The target is a DUF1952 domain-containing protein from Chloroflexota.

Target sequence: MFERIVRGIPLWLFREYIEQIGAEGKDDGWLHGEGWRARLTQIEDFEIGSLRVGQVRLEFEGEADSVAGAMAALEPKLMRGGG

Starting antibody Fv, numbered sequentially along each chain: VH: QVQLVQSGAEVKKPGSSVKVSCKASGGSTDVLLWSWVRQAPGQGLEWMGWIDPVKGKPNYAQKFQGRVIITADESSNTAYMELNSLKSEDTAVYYCAKDEPDVEIIWGPSVTLWLDIWGQGTMVTVSS VL: DIVLTQTPLSLPVSLGDQASISCRSSQSLLNENGNNYLHWYLQKPGQSPKLLIYKASTRYSGVPDRFSGSGSGTDFTLKISRVEAEDLGVYFCSQYRYGTPATFGAGTKLELK

The two are predicted to dock like this:
Amino acid sequence: MFERIVRGIPLWLFREYIEQIGAEGKDDGWLHGEGWRARLTQIEDFEIGSLRVGQVRLEFEGEADSVAGAMAALEPKLMRGGG
Amino acid sequence: QVQLVQSGAEVKKPGSSVKVSCKASGGSTDVLLWSWVRQAPGQGLEWMGWIDPVKGKPNYAQKFQGRVIITADESSNTAYMELNSLKSEDTAVYYCAKDEPDVEIIWGPSVTLWLDIWGQGTMVTVSS
Amino acid sequence: DIVLTQTPLSLPVSLGDQASISCRSSQSLLNENGNNYLHWYLQKPGQSPKLLIYKASTRYSGVPDRFSGSGSGTDFTLKISRVEAEDLGVYFCSQYRYGTPATFGAGTKLELK
Repeated sequence: MFERIVRGIPLWLFREYIEQIGAEGKDDGWLHGEGWRARLTQIEDFEIGSLRVGQVRLEFEGEADSVAGAMAALEPKLMRGGG
Repeated sequence: QVQLVQSGAEVKKPGSSVKVSCKASGGSTDVLLWSWVRQAPGQGLEWMGWIDPVKGKPNYAQKFQGRVIITADESSNTAYMELNSLKSEDTAVYYCAKDEPDVEIIWGPSVTLWLDIWGQGTMVTVSS
Repeated sequence: DIVLTQTPLSLPVSLGDQASISCRSSQSLLNENGNNYLHWYLQKPGQSPKLLIYKASTRYSGVPDRFSGSGSGTDFTLKISRVEAEDLGVYFCSQYRYGTPATFGAGTKLELK
């Protein structure tokens, strides 16, 4: 089990990125890939002064090598700001 | 460009208090967080605390906990730092600064901050 | 608190020299996204500190490209490729993130020989 908070990306785009790396949604609320699954949860915005930034909790589960591979595929998409 | 303008120099006796103000002017954006940093003569920089002017809740460096009160008036873009029970070692220049958060997409809970705009400083001298 | 150790504390130079200042942190300053929360400030005599470099290597607006920052984790370096008279003063490294106290190095005084 692996958990991260990601700021500055809307939930719908984050879901698209996870689907692009090989996941498919199922009735259990998870996105399932080969040897791994991920769950996205919209959580309370990050707030500093008048600034508000959306936050999404990312949860990964699965075989260690499979989760590592999924993370490696996902990170470049997130670092490019959803381009 | 935003400027931070501080109240004038003060001379105080031991055991008294001082309240320094810092007003933001110029530019169009509110200050998101205010920090206070002091510098004793010939010495380095010492962070005292910050305040979120919307939430109104300060956070203090442990060294100053119980002696410092940081407040903000969001409507006037002004922050204040009050230091109580002054001692001679509190003689220093006191700076306010504008905290800037890193707003890039971030993995995990950490939010990087830096101090991009500083006030001109307020000399506080504590002597008998 | 995170301790930042600067070396040297005093750096005498001639104009036109290259200068190199080290900052070592007691803990890693590397975020999960690959950025470091380490910054550099310059304080000229009689002035407030001014931001030079943030996130280890990003120059602040208006800072000349003769200033460069490098390093990651615990070891960081500020370099000035050709020192000019306007570069003299005290350089501070600093670490800062939301929810924890900021700390500063003791400073490095860049001064003429």

Every structure and binding effect described here is computed rather than measured.

Problem. Heavy-chain L32 rests against target L51, and heavy-chain D52 hydrogen-bonds to the backbone of target G49. Would the antibody bind better or worse after L to D at position 32 and D to V at position 52?

Solution. Far worse, by prediction, so the starting design remains the incumbent. No reliable pose emerges. A charge beside a leucine and a lost hydrogen bond are both plausible costs.

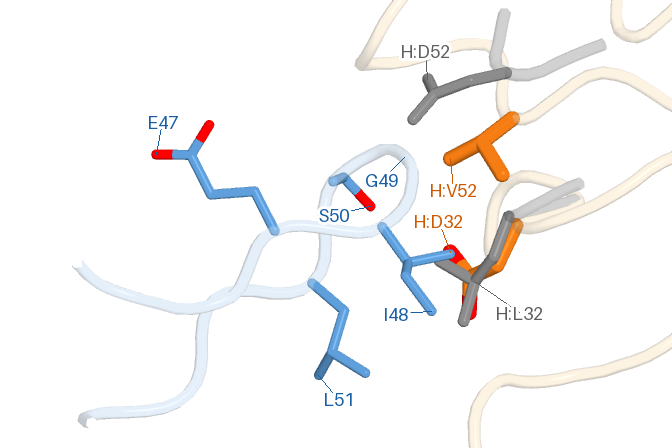
Heavy-chain L to D at position 32 and D to V at position 52, overlaid on the incumbent's pose near target E47 to L51, with old side chains gray, new ones orange and the target blue. Dashes in these pictures mark polar contacts in a single prediction; only those that persist from model to model count as bonds in the text.

Problem. Heavy-chain L33 touches target I48, while heavy-chain I105 lies against target G8 and G81. Up, down or flat: where does binding go with L to N at position 33 and I to Y at position 105?

Solution. Sharply down in the prediction, with the pose left uncertain. Asparagine may be too polar for target I48, or tyrosine may fit poorly against the glycines.

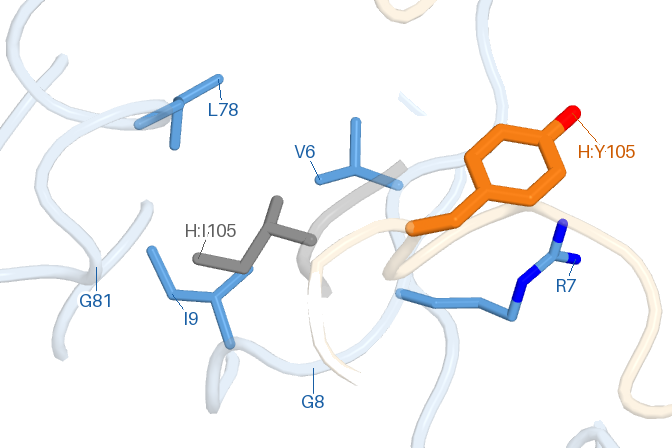
Heavy-chain I to Y at position 105, overlaid on the incumbent's pose near target G8 and G81.

Problem. Heavy-chain L33 and light-chain Y98 both meet target I48, and the tyrosine also touches target F46. Does pairing L to I at position 33 with Y to E at position 98 help or hurt?

Solution. It is predicted to hurt badly. The new contacts cannot be trusted, but trading an aromatic ring for a charge beside two hydrophobic residues is a likely cost. Isoleucine's different branching may also matter.

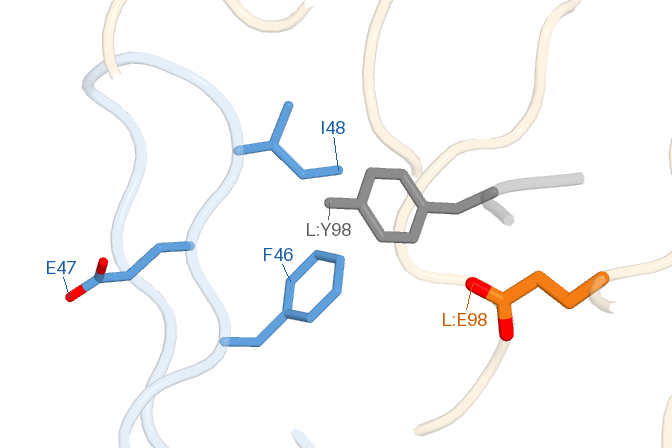
Light-chain Y to E at position 98, overlaid on the incumbent's pose near target F46 and I48.

Problem. Heavy-chain D52 bonds to target G49, and the backbone of heavy-chain G108 hydrogen-bonds to target I5 and R7. Do D to E at position 52 and G to P at position 108 make a stronger binder?

Solution. No, a much weaker one is predicted, with no dependable placement. Glutamate may overreach the bond that aspartate makes, and proline may bend the loop out of shape.

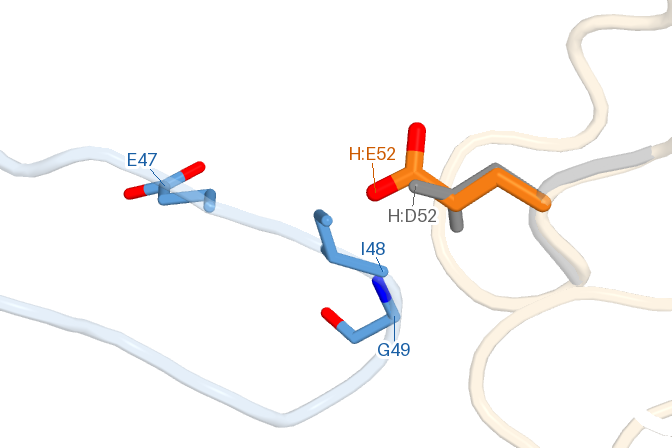
Heavy-chain D to E at position 52, overlaid on the incumbent's pose near target E47 to G49.

Problem. Heavy-chain L32 contacts target L51, and the backbone of heavy-chain S110 bonds to target R7. Is binding better or worse after L to I at position 32 and S to Q at position 110?

Solution. Neither: predicted binding is similar, and the incumbent stays. The isoleucine meets target I48, the glutamine only grazes target R7, and heavy-chain G108 loses its bond to that arginine. These particular contacts seem replaceable.

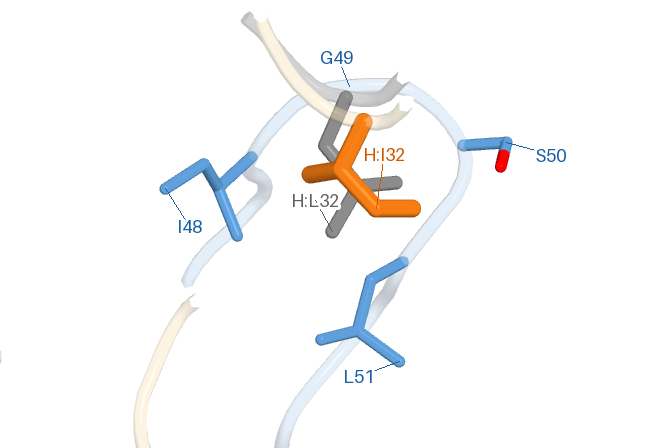
Heavy-chain L to I at position 32, beside target I48 and L51.

Problem. Heavy-chain D30 just brushes target S50, while heavy-chain V111 sits against target F46. Do D to Q at position 30 and V to Y at position 111 send binding up, down or nowhere?

Solution. Down, as computed. The glutamine makes no lasting contact, the tyrosine reaches target F46 and I48, and heavy-chain G108 loses its bond to target R7. The previous design tolerates that same loss, so the contacts leave the drop unexplained.

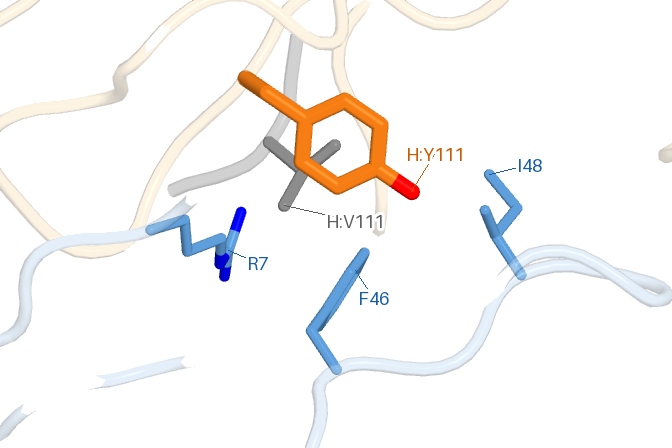
Heavy-chain V to Y at position 111, beside target R7, F46 and I48.

Problem. Heavy-chain D52 and K55 hydrogen-bond to the target backbone at G49 and E47, respectively. Do D to G at position 52 and K to N at position 55 help or hurt?

Solution. They hurt predicted binding severely, and the pose is doubtful. Glycine has no side chain to bond with and asparagine is shorter than lysine, so both holds on this stretch may be lost.

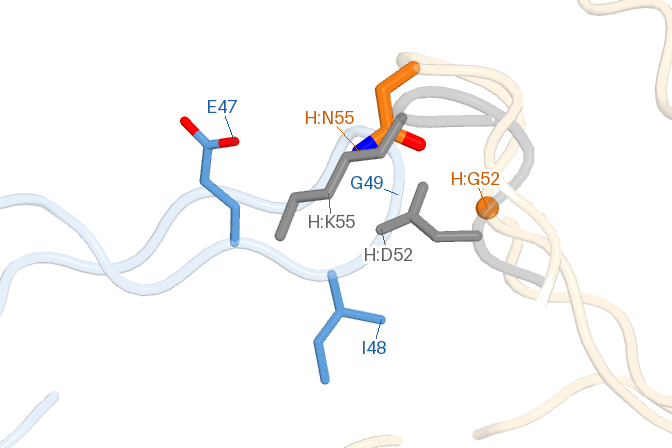
Heavy-chain D to G at position 52 and K to N at position 55, near target E47 to G49.

Problem. Heavy-chain L33 leans on target I48, and heavy-chain I106 pairs backbone to backbone with target R7. Is the binder stronger with L to Y at position 33 and I to L at position 106?

Solution. No, it is expected to be far weaker, and its placement is unreliable. Leucine can make the same backbone bond as isoleucine, so suspicion leans toward the bulky tyrosine, though neither mutation is tested alone.

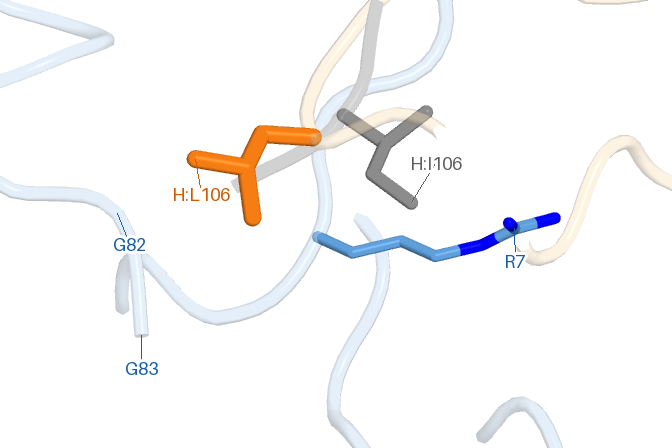
Heavy-chain I to L at position 106, near target R7, G82 and G83.

Problem. The backbones of heavy-chain G108 and P109 both bond to target R7, and the glycine also pairs with target I5. Would binding be better or worse after G to Q at position 108 and P to E at position 109?

Solution. Neither: it is modelled as similar, so the incumbent holds. The glutamine only skims target I5 and R7, while the glutamate keeps the backbone bond. Its negative charge near the arginine might offset the lost bonds.

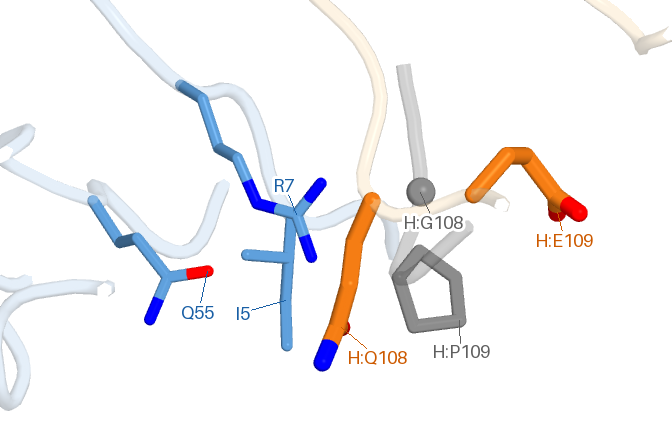
Heavy-chain G to Q at position 108 and P to E at position 109, beside target I5, R7 and Q55.

Problem. Heavy-chain D52 bonds to target G49, and heavy-chain I105 covers target G8 and G81. Up, down or flat: what follows D to P at position 52 and I to T at position 105?

Solution. Predicted binding goes far down, without a credible pose. Proline cannot supply aspartate's side-chain bond and may distort its loop. Every replacement of this aspartate so far accompanies a large loss, though always with a second mutation.

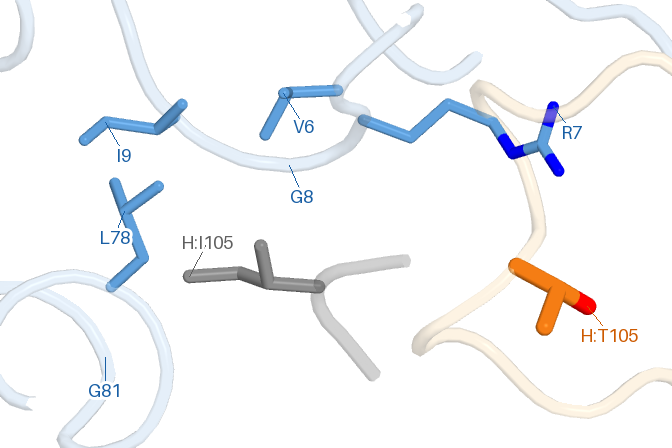
Heavy-chain I to T at position 105, overlaid on the incumbent's pose near target R7, G8 and G81.

Problem. Heavy-chain P109 bonds through its backbone to target R7, and heavy-chain V111 touches target F46. Do P to Q at position 109 and V to W at position 111 help or hurt?

Solution. They hurt, the prediction says. The glutamine keeps the bond and adds contact with target I5, while the tryptophan spreads over target R7, F46, I48 and V53. Heavy-chain G108 loses its bond to the arginine. As with tyrosine at position 111, more contact brings no benefit, perhaps because a large ring displaces the loop.

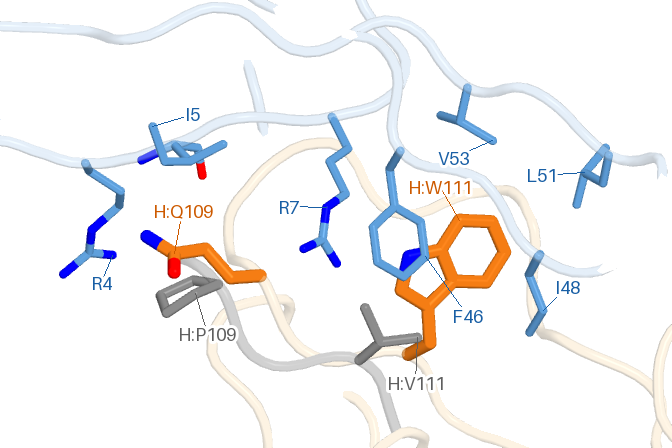
Heavy-chain P to Q at position 109 and V to W at position 111, among target I5, R7, F46, I48 and V53.

Problem. Heavy-chain I105 meets target G8 and G81, and light-chain Y98 meets target F46 and I48. Do I to T at position 105 and Y to W at position 98 give a stronger binder?

Solution. Yes, stronger by prediction, and this design becomes the incumbent. The threonine hydrogen-bonds to target R7, and the tryptophan keeps both hydrophobic partners. Heavy-chain K55 trades its bond with the backbone of target E47 for a salt bridge to that residue, while heavy-chain G108 loses its bond to target R7. The broader ring, the new polar contacts or both could account for the gain.

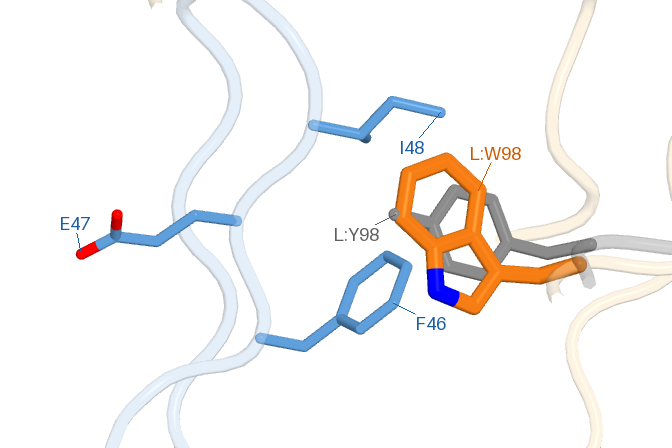
Light-chain Y to W at position 98, beside target F46, E47 and I48.

Problem. Heavy-chain T105 now bonds to target R7, while heavy-chain I106 pairs with that arginine's backbone and touches target L78 and M79. Is binding better or worse after T to R at position 105 and I to P at position 106?

Solution. Far better, as computed, and both mutations join the incumbent. The new arginine lies along target R7 and hydrogen-bonds to the backbone of target L78 and G81. The proline keeps isoleucine's contacts. Heavy-chain V103 gains target R7, F46 and V53, while heavy-chain V54 leaves target S50. Proline may stiffen the loop in a suitable shape, and arginine's length may anchor it farther across the target.

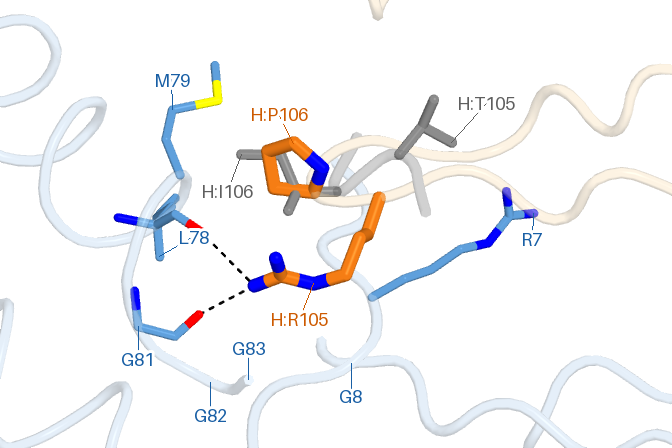
Heavy-chain T to R at position 105 and I to P at position 106, beside target R7, L78, M79 and G81.

Problem. Heavy-chain P101 touches target I48, and heavy-chain R105 engages target R7, L78 and G81. Is binding up, down or flat with P to Y at position 101 and R to E at position 105?

Solution. Flat in the prediction, so the incumbent is kept. The tyrosine retains target I48, and the glutamate stays against target R7 but lacks the bonds to the target backbone. Heavy-chain W50 and V103 pick up target I48 and L51, respectively, which may compensate.

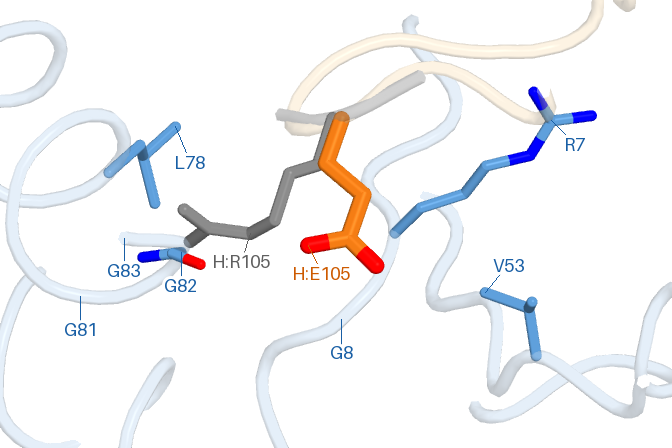
Heavy-chain R to E at position 105, near target R7, L78 and G81.

Problem. Heavy-chain V103 nestles among target R7, F46 and V53, and light-chain W98 covers target F46 and I48. Do V to H at position 103 and W to Q at position 98 help or hurt?

Solution. They are expected to hurt greatly, and no trustworthy pose remains. Both put more polar side chains around target F46, probably weakening its hydrophobic enclosure.

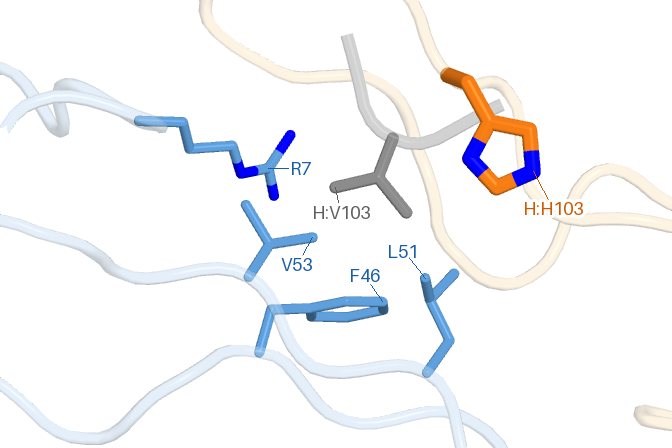
Heavy-chain V to H at position 103, overlaid on the incumbent's pose near target R7, F46 and V53.

Problem. Heavy-chain L33 contacts target I48, and the backbone of heavy-chain E104 bonds to target R7. Is the design with L to M at position 33 and E to L at position 104 a stronger binder?

Solution. No, it is modelled as far weaker, with an unsettled pose. The old contacts do not explain this, since methionine is hydrophobic and leucine could keep a backbone bond. Position 33 may need leucine's exact shape, as every replacement there accompanies a steep drop.

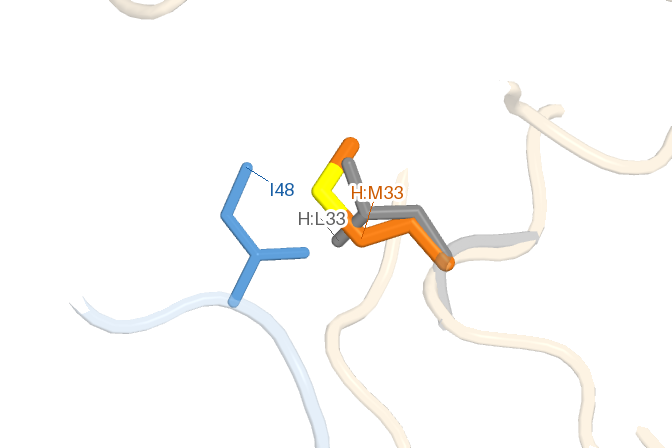
Heavy-chain L to M at position 33, overlaid on the incumbent's pose near target I48.

Problem. Heavy-chain R105 spans target R7, L78 and G81, and the backbone of heavy-chain P109 bonds to target R7. Would the antibody bind better or worse after R to N at position 105 and P to E at position 109?

Solution. Much worse, by prediction, with no clear placement. Asparagine may be too short for arginine's bonds, yet earlier designs tolerate losing those bonds or placing glutamate at position 109. The combination may matter, or the loop may be less forgiving with proline at position 106.

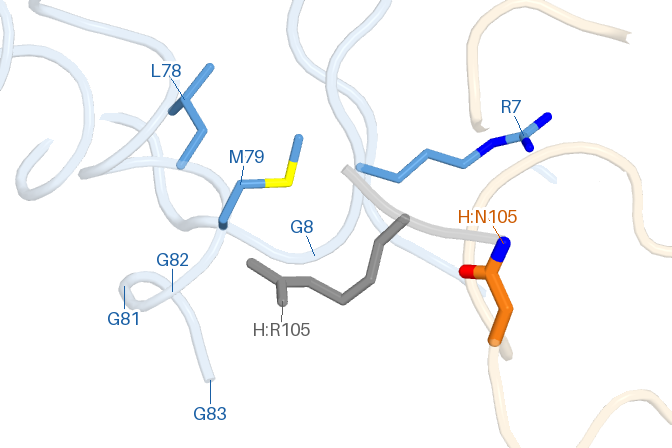
Heavy-chain R to N at position 105, overlaid on the incumbent's pose near target R7, L78 and G81.

The best design overall carries light-chain Y to W at position 98, heavy-chain I to R at position 105 and heavy-chain I to P at position 106. It is predicted to bind far better than the start, with moderate confidence in the modelled interface.

Final sequence: VH: QVQLVQSGAEVKKPGSSVKVSCKASGGSTDVLLWSWVRQAPGQGLEWMGWIDPVKGKPNYAQKFQGRVIITADESSNTAYMELNSLKSEDTAVYYCAKDEPDVERPWGPSVTLWLDIWGQGTMVTVSS VL: DIVLTQTPLSLPVSLGDQASISCRSSQSLLNENGNNYLHWYLQKPGQSPKLLIYKASTRYSGVPDRFSGSGSGTDFTLKISRVEAEDLGVYFCSQYRWGTPATFGAGTKLELK

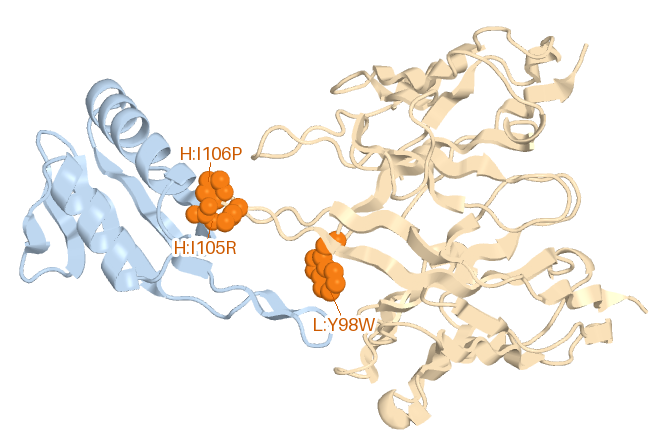
The final complex, with the target pale blue, the binder pale orange and side chains that differ from the start as orange spheres.

What does this target want? The predictions favor a third heavy-chain binding loop that lays its backbone along target I5 and R7, with W107, never varied here, against target R4, V6, M71, E75 and L78. They favor a long hydrogen-bond donor at heavy-chain position 105 together with a rigid proline at 106. Around target F46 and I48 they favor hydrophobic cover from heavy-chain L33, V103 and V111 and a large aromatic at light-chain position 98, while heavy-chain D52 and K55 hold target G49 and E47.

Because the mutations come in pairs, the cautions are inferences. The predictions argue against replacing heavy-chain L33 or D52, putting large rings at heavy-chain position 111, or exchanging the hydrophobic cover of target F46 for polar side chains.